# Reading a minibinder's interface with a DjlA domain

The starting design is a 75-residue, three-helix minibinder that lays its first and third helices against a largely helical target, a co-chaperone DjlA N-terminal domain-containing protein from Alphaproteobacteria.

Target sequence: MPASPEAISPARGRAMTAAMNAVSAEVLLLLRLALTDEAIGSREADVLRRFAASVLKFSDDEVAEIMSALEDLALEVDIMQARANFRQMSHERRLILAETLFELAMRDAELGCRAERLTTRVCDVLALGAEDVAHLSG

Starting binder: NEKRKELKRMLFDMYTDFTQLIEKLGKGEISIEEIEEILDEYVEKLEEFIEENNLDEEDYKELRIFERFFRKLLQ

Structure prediction before any mutation:
């Protein structure tokens, strides 16, 4: 992660770490929204917990806590509001989020089993067309 | 409860706004200190909303979960 401890100030190192964490947090929210419009079952909860643990440097208790809060949030959020928030991002950023999500998701066997549905839902939320993500399905 | 649904919408907006603020941090357009001040302001507004609308301790607990999450992302 850090290139050189002596060459990087604490403020710059903190900023670099925070920037990486922000992409992870956005991808986590996107994955939750793309999985289903309904309450998740135990298999889906396990998938999200593993995904969150792989992208966040949090303890198991912290991951469980935020995942429960995110589920409560996702059940009450208007899907049109969620789409609007993501779609206000630049096209380039929406592509980065999709690429990051798919790269991480393909390492999980359960997400790989539902790759076609996941791709369709991610593209719907992010307003991306098949041509925008065709290279990721390869 | 319509007011609890509005709280959830505000929390969702905070989530997406916060991640965009961090993007500006990576571009050098904002400092960590400025983001923490903005987070303080979000938290204060949400606390006032909960109090003004007589929402309960579960809603405060949820706000604290998101607040701790965002502060940890900045570590």
């Amino acid at each position: 992660m850090p290139a050189s401890p002596e060459a990087i100030s604490p403020a710059r190192g903190r900023a670099m770490t925070a920037a990486m964490n922000a992409v992870s947090a956005e991808v986590l929210l996107l994955l939750r929204l793309a999985l289903t419009d309904e309450a998740i079952g135990s298999r889906e909860a396990d998938v999200l917990r593993r995904f969150a643990a792989s992208v966040l440097k949090f303890s198991d208790d912290e991951v469980a806590e935020i995942m429960s809060a995110l589920e409560d949030l996702a059940l009450e959020v208007d899907i049109m509001q969620a789409r609007a928030n993501f779609r206000q991002m630049s096209h380039e950023r929406r592509l980065i989020l999709a690429e990051t999500l798919f790269e991480l998701a393909m390492r999980d066997a359960e997400l790989g089993c539902r790759a076609e549905r996941l791709t369709t839902r991610v593209c719907d939320v992010l307003a991306l067309g098949a041509e925008d993500v065709a290279h990721l399905s390869g | 409860n319509e007011k609890r649904k509005e709280l959830k919408r505000m929390l969702f907006d905070m989530y997406t706004d916060f991640t965009q603020l961090i993007e500006k941090l990576g571009k050098g357009e904002i400092s960590i200190e400025e983001i923490e001040e903005i987070l303080d302001e979000y938290v204060e507004k949400l606390e006032e909303f909960i109090e003004e609308n007589n929402l309960d301790e579960e809603d405060y607990k949820e706000l604290r979960i998101f607040e701790r999450f965002f502060r940890k992302l900045l570590q």

On binder helix 1, F12 and Y15 meet a hydrophobic patch around target L29, with hydrogen bonds nearby. On helix 3, F66 and F69 cover a neighboring patch around target I66. Helix 2 reaches target R14.

Every structure and change in binding here is computed, not measured. Each candidate is built on the best design so far, called the baseline, and compared with it.

## Helix 1 and the contacts with target R14

Where does F to W at binder position 12 land relative to the baseline? Far below it in predicted binding. F12 nestles among target L29, L33, L73, V77, A82 and N85. Tryptophan keeps L29 and L73, touches Q81 and hydrogen bonds to D78, but gives up the rest, while binder K8 and R9 lose packing too. The larger ring probably fits this pocket poorly, so F12 stays.

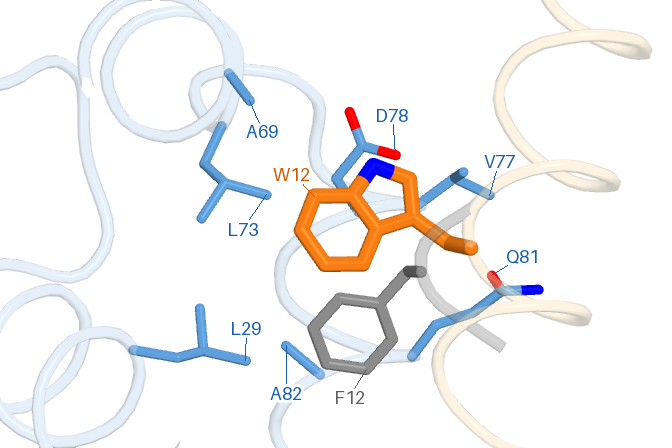
F to W at position 12 near target L29, L73, D78 and Q81, with the old side chain gray, the new one orange and target residues blue. Here and below, any dashes link polar atoms that lie close in one sampled model; only those that persist from model to model count as bonds in the text.

How does a candidate with R to Y at position 9 and L to Y at position 74 compare in affinity? It is predicted to fall far short. In the baseline, binder R9 rests against target Q81 and makes a backbone hydrogen bond with it, while binder L74 makes one with target R14. The candidate has no reliable modelled placement, and neither replacement can be singled out.

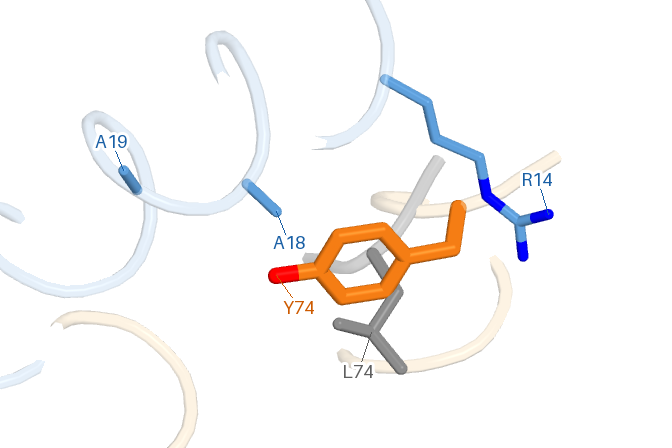
L to Y at position 74, overlaid on the earlier pose beside target R14, A18 and A19.

Which binds more tightly, the baseline or a candidate with K to Y at position 8 and T to S at position 19? The baseline, by a wide predicted margin. Binder K8 lies along target L73 and E76, and binder T19 touches and hydrogen bonds to target E26. Serine keeps the hydroxyl but drops a methyl group, while tyrosine puts a ring in place of a flexible, charged chain. Either could hurt, and the candidate's position is too uncertain to reveal new contacts.

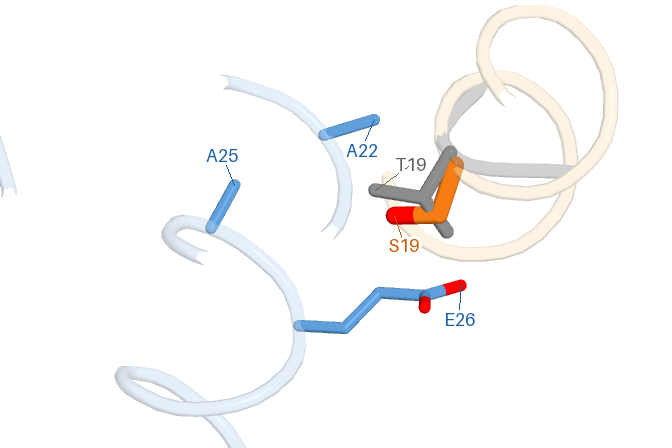
T to S at position 19, overlaid on the earlier pose near target A22, A25 and E26.

Where do Y to W at position 15 and E to Q at position 36 leave the design? About level in predicted binding, so neither is kept. Like tyrosine, W15 hydrogen bonds to the backbone of target A25 and contacts A25, L29 and L70, and it also reaches target I66. Q36 loses the salt bridge to target R14. Elsewhere, binder T16 gains target M89 and binder F66 loses target L70. Both replacements may be harmless, or their effects may cancel.

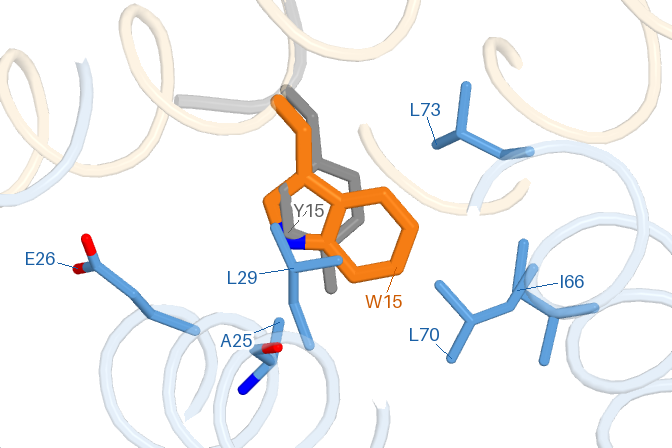
Y to W at position 15 among target A25, L29, I66 and L70.

How does affinity fare with R to N at position 9 and L to A at position 74? The prediction drops steeply. Both side chains get smaller at positions that had backbone hydrogen bonds with target Q81 and R14, and no convincing complex emerges. Since aromatic replacements also do badly at this pair, at least one of the original side chains seems to have a specific fit.

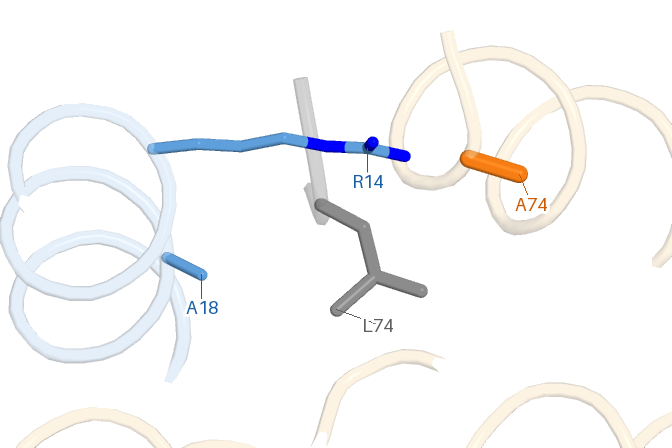
L to A at position 74, overlaid on the earlier pose beside target R14 and A18.

Which holds the target more tightly, the baseline or G to A at position 26? The candidate is predicted to, and it becomes the new baseline. Binder G26 only grazes target A19, whereas A26 makes a backbone hydrogen bond with target R12. Alanine also favors a helix more than glycine does, so it may steady this end of helix 1.

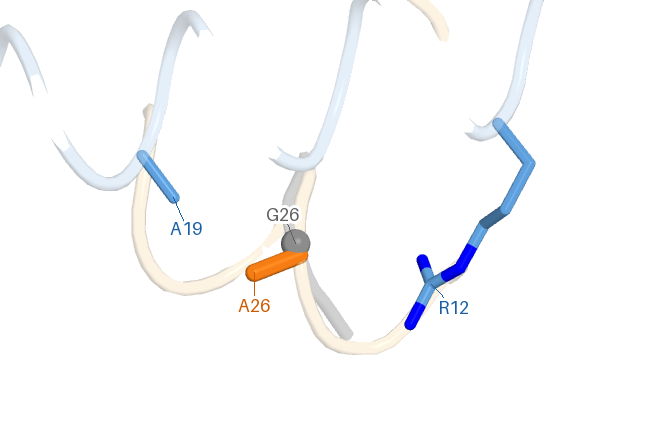
G to A at position 26 with target R12 and A19.

With A26 carried forward, where does K to Y at position 8 land on its own? Far below the baseline in predicted binding. Lysine's contacts with target L73 and E76 give way to a complex with no dependable arrangement. A flexible, positive side chain plausibly suits a spot between a leucine and a glutamate. This replacement could account for the earlier result with S19, whose own effect remains unknown.

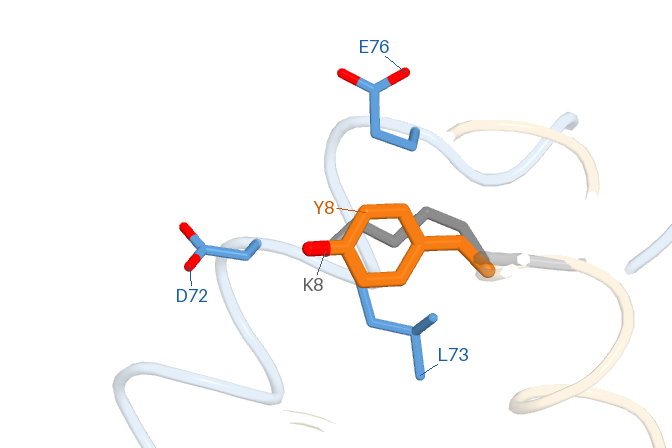
K to Y at position 8, overlaid on the earlier pose near target D72, L73 and E76.

## The hydrophobic patches and their edges

How does a candidate with F to T at position 12 and I to Y at position 65 compare? Its expected affinity is much lower, and its placement is unresolved. Threonine is probably too small and polar to fill the pocket around target L29 and V77. Tyrosine also adds bulk where binder I65 meets target E65 and I66, so the loss could come from either site.

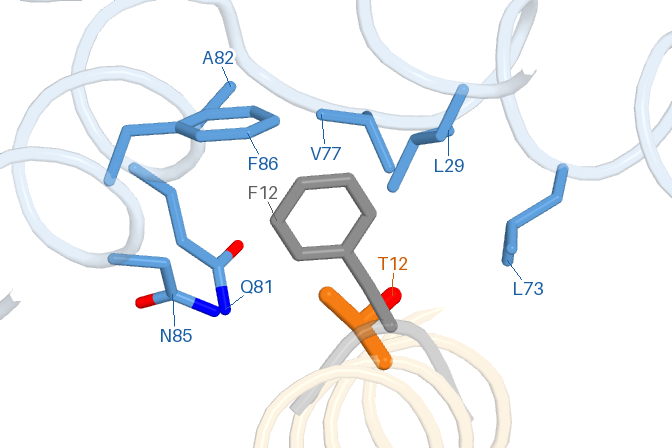
F to T at position 12, overlaid on the earlier pose among target L29, L73, V77 and A82.

Which binds better, the baseline or a candidate with L to K at position 25 and I to M at position 32? The prediction strongly favors the baseline. Binder L25 and I32 lean on target A15 and R14, respectively, and neither new side chain keeps a steady contact. The binder shifts, and its F12, T19 and Q20 lose target L33, A22 and M89. These edge residues may help set the position of the whole helix.

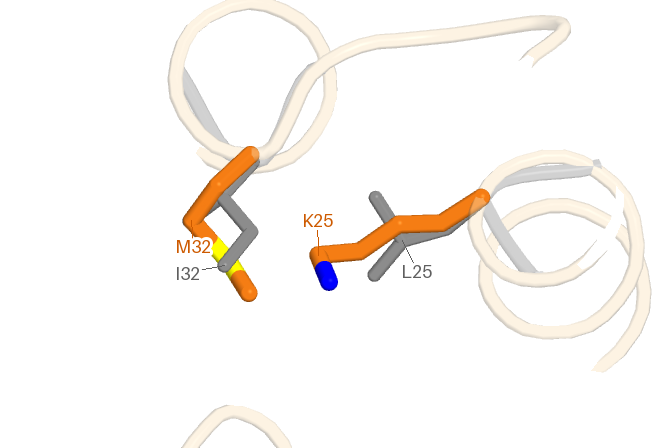
L to K at position 25 and I to M at position 32, with the old binder overlaid on the new pose.

Where do F to L at position 12 and F to I at position 66 put the design? Far lower in modelled binding. L12 retains target L29, V77 and A82 but loses L33, L73 and N85. Binder F66 sits against target I66, A69, L70 and L73, a surface that isoleucine merely brushes. New contacts elsewhere, including a salt bridge from binder K8 to target D72, do not compensate. Being hydrophobic is apparently not enough at one or both positions.

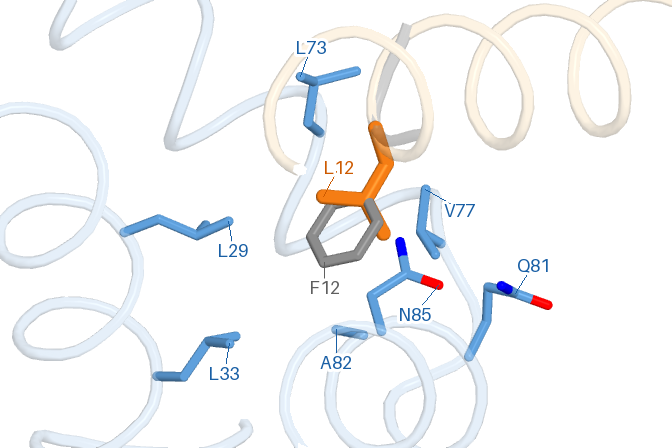
F to L at position 12 among target L29, L33, L73, V77, A82 and N85.

How does I to L at position 22 compare in affinity? It closely matches the baseline in the prediction and is not adopted. Isoleucine contacts target A18, A19 and A22, while leucine contacts N21 and A22. Binder A26 gains packing against target A19 but loses its bond to R12, and binder T19 loses target A22 and R93. It looks like an even trade.

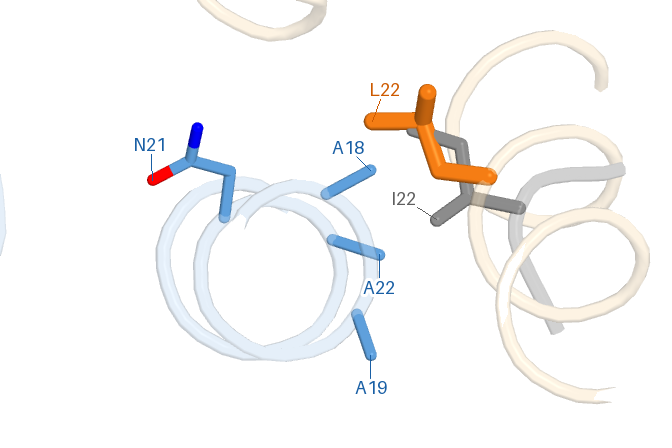
I to L at position 22 beside target A18, A19, N21 and A22.

## Helix 3 and its neighbors on helix 1

Which binds more tightly, the baseline or L to F at position 74? The baseline, by a large computed margin, with no trustworthy pose for the candidate. Binder L74's backbone hydrogen bond with target R14 does not explain this, since it needs no particular side chain. Leucine may instead help the binder's own helices fit together, which would be consistent with the tyrosine and alanine candidates.

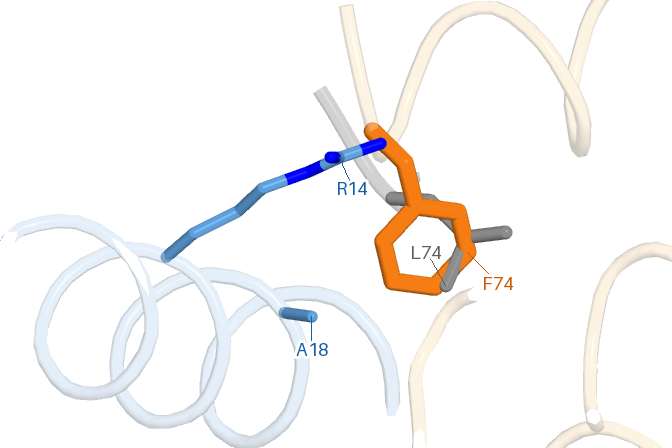
L to F at position 74, overlaid on the earlier pose near target R14 and A18.

Where does a candidate with T to G at position 16 and F to M at position 66 land? Its predicted binding is far weaker. Glycine loses threonine's hydrogen bond to target N85 and hardly reaches that residue. Methionine makes no lasting contact with the patch around target L70 that the ring covered, and binder F12 loses target L29. A looser helix 1, an uncovered patch or both could be responsible.

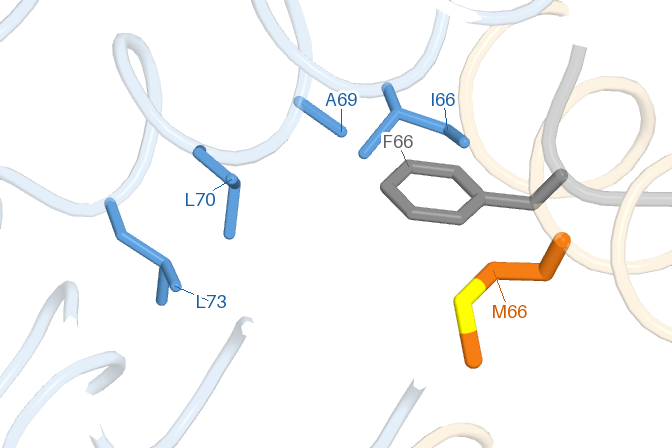
F to M at position 66 opposite target I66, A69, L70 and L73.

How do K to L at position 5 and E to P at position 62 affect affinity? The candidate is expected to fall far short. L5 settles against target E76, which lysine only skims. P62 gives up light contact with target A69 and D72, removing a negative charge near that aspartate. However, binder F66 loses target I66, and binder L73 loses target A25. Proline may distort helix 3, though it is not tested alone.

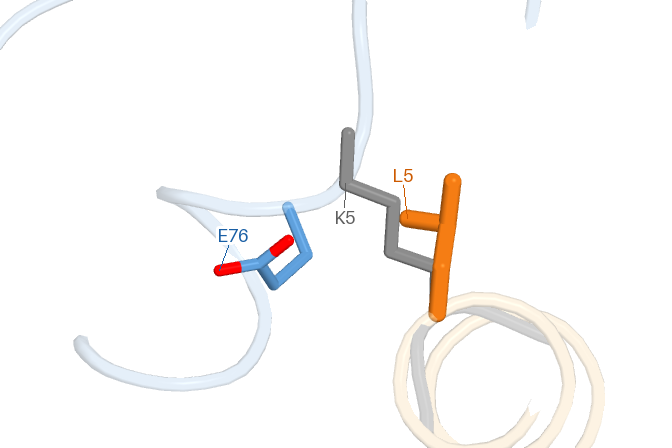
K to L at position 5 beside target E76.

Which is the tighter binder, the baseline or a candidate with L to K at position 73 and L to D at position 74? The baseline is predicted to be much tighter. Binder L73 touches target N21 and A25 and makes a backbone hydrogen bond with N21, next to the bond from binder L74 to target R14. With both leucines replaced, the binder cannot be placed reliably. Charges probably disrupt packing at this end of the helix.

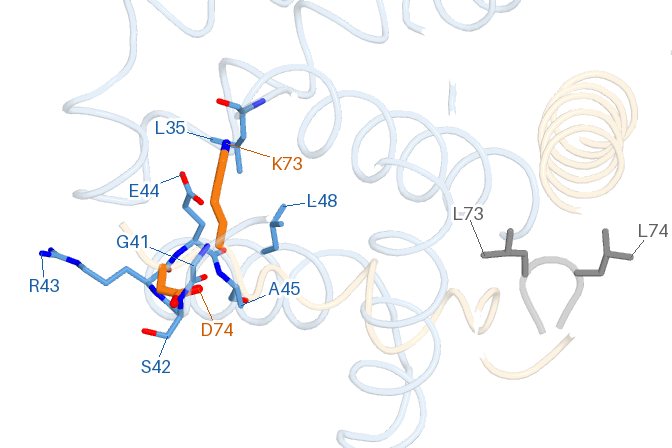
L to K at position 73 and L to D at position 74, overlaid on the earlier pose, with target L35, R43, E44 and L48 among the residues drawn.

Where does L to F at position 11 land? On par in predicted binding, so the baseline stands. Both side chains only just reach target L73, suggesting that the ring has little to gain here. Binder K8 loses target L73, and binder T19 and A26 lose backbone hydrogen bonds with target R93 and R12, without an evident cost.

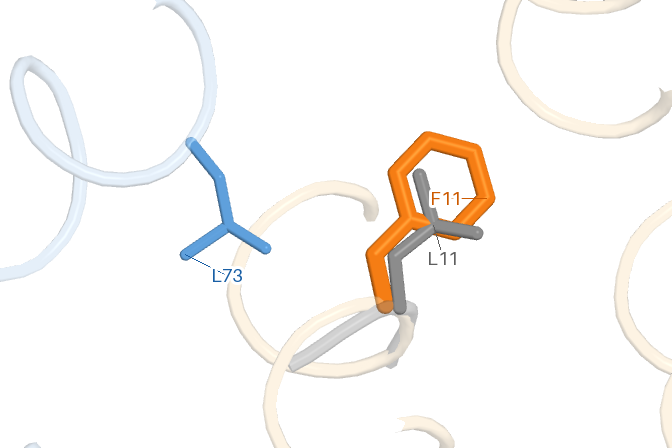
L to F at position 11 next to target L73.

How does F to N at position 66 compare in affinity? It is predicted to be far weaker, with no settled binding pose. A small polar amide replaces the ring that covers target I66, A69, L70 and L73. This isolates position 66 and, alongside the isoleucine and methionine candidates, suggests that the patch favors a broad, nonpolar face.

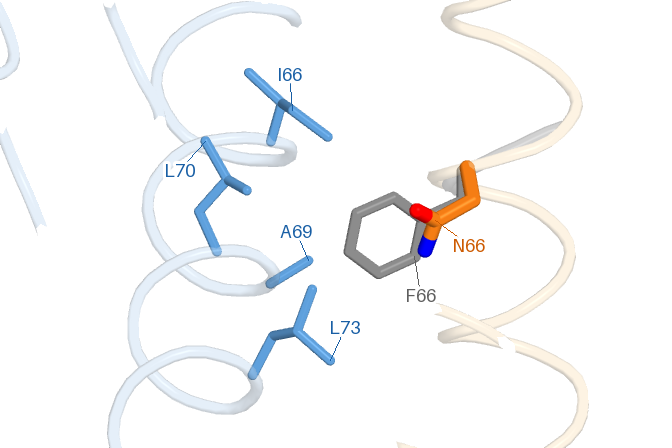
F to N at position 66, overlaid on the earlier pose against target I66, A69, L70 and L73.

Which binds more tightly, the baseline or a candidate with I to L at position 22 and E to W at position 23? The candidate does in the prediction, and both replacements are kept. L22 again trades target A18 and A19 for N21 while keeping A22. W23 gives up glutamate's salt bridge with target R93 but still lies against it, spreads over target A19, A22 and V23, and hydrogen bonds to target E26. Binder K5, L25 and A26 gain packing, while T19 and Q20 lose some contacts. Since L22 alone is about neutral, tryptophan probably supplies the gain by covering small nonpolar residues and donating a hydrogen bond, though it may depend on its new neighbor.

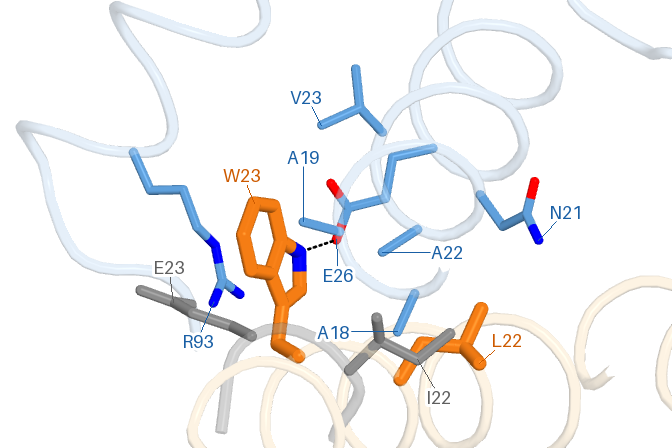
E to W at position 23 and I to L at position 22 near target A19, N21, A22, V23, E26 and R93.

## The interface as a whole

The best design carries G to A at position 26, I to L at position 22 and E to W at position 23. Its predicted binding is far better than the starting design's, and its interface is modelled with confidence.

Final binder: NEKRKELKRMLFDMYTDFTQLLWKLAKGEISIEEIEEILDEYVEKLEEFIEENNLDEEDYKELRIFERFFRKLLQ

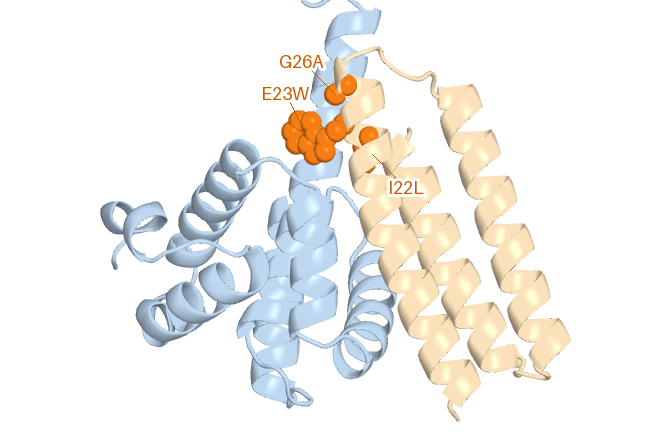
The final complex, with the target pale blue, the binder pale orange and the changed side chains L22, W23 and A26 as orange spheres.

The predictions favor a binder built around well-fitted aromatic rings: phenylalanine at position 12 for the pocket by target L29 and V77, and at position 66 for the patch by target L70. Position 15 appears to accept tyrosine or tryptophan, both of which pack and hydrogen bond. Toward the end of helix 1, the favored combination is tryptophan at 23 and alanine at 26, with leucine at 22 doing about as well as isoleucine when changed alone.

Around these, the predictions favor keeping binder K8 and L74. Paired replacements give weaker support for the hydrogen-bonding T16 and T19 and the nonpolar L25, I32, I65 and L73. The clearest things to avoid are tyrosine at 8, tryptophan at 12, asparagine at 66 and phenylalanine at 74. More tentatively, the predictions disfavor smaller side chains in place of the central rings, glycine or proline within the binding helices, and charges in place of the leucines that end helix 3.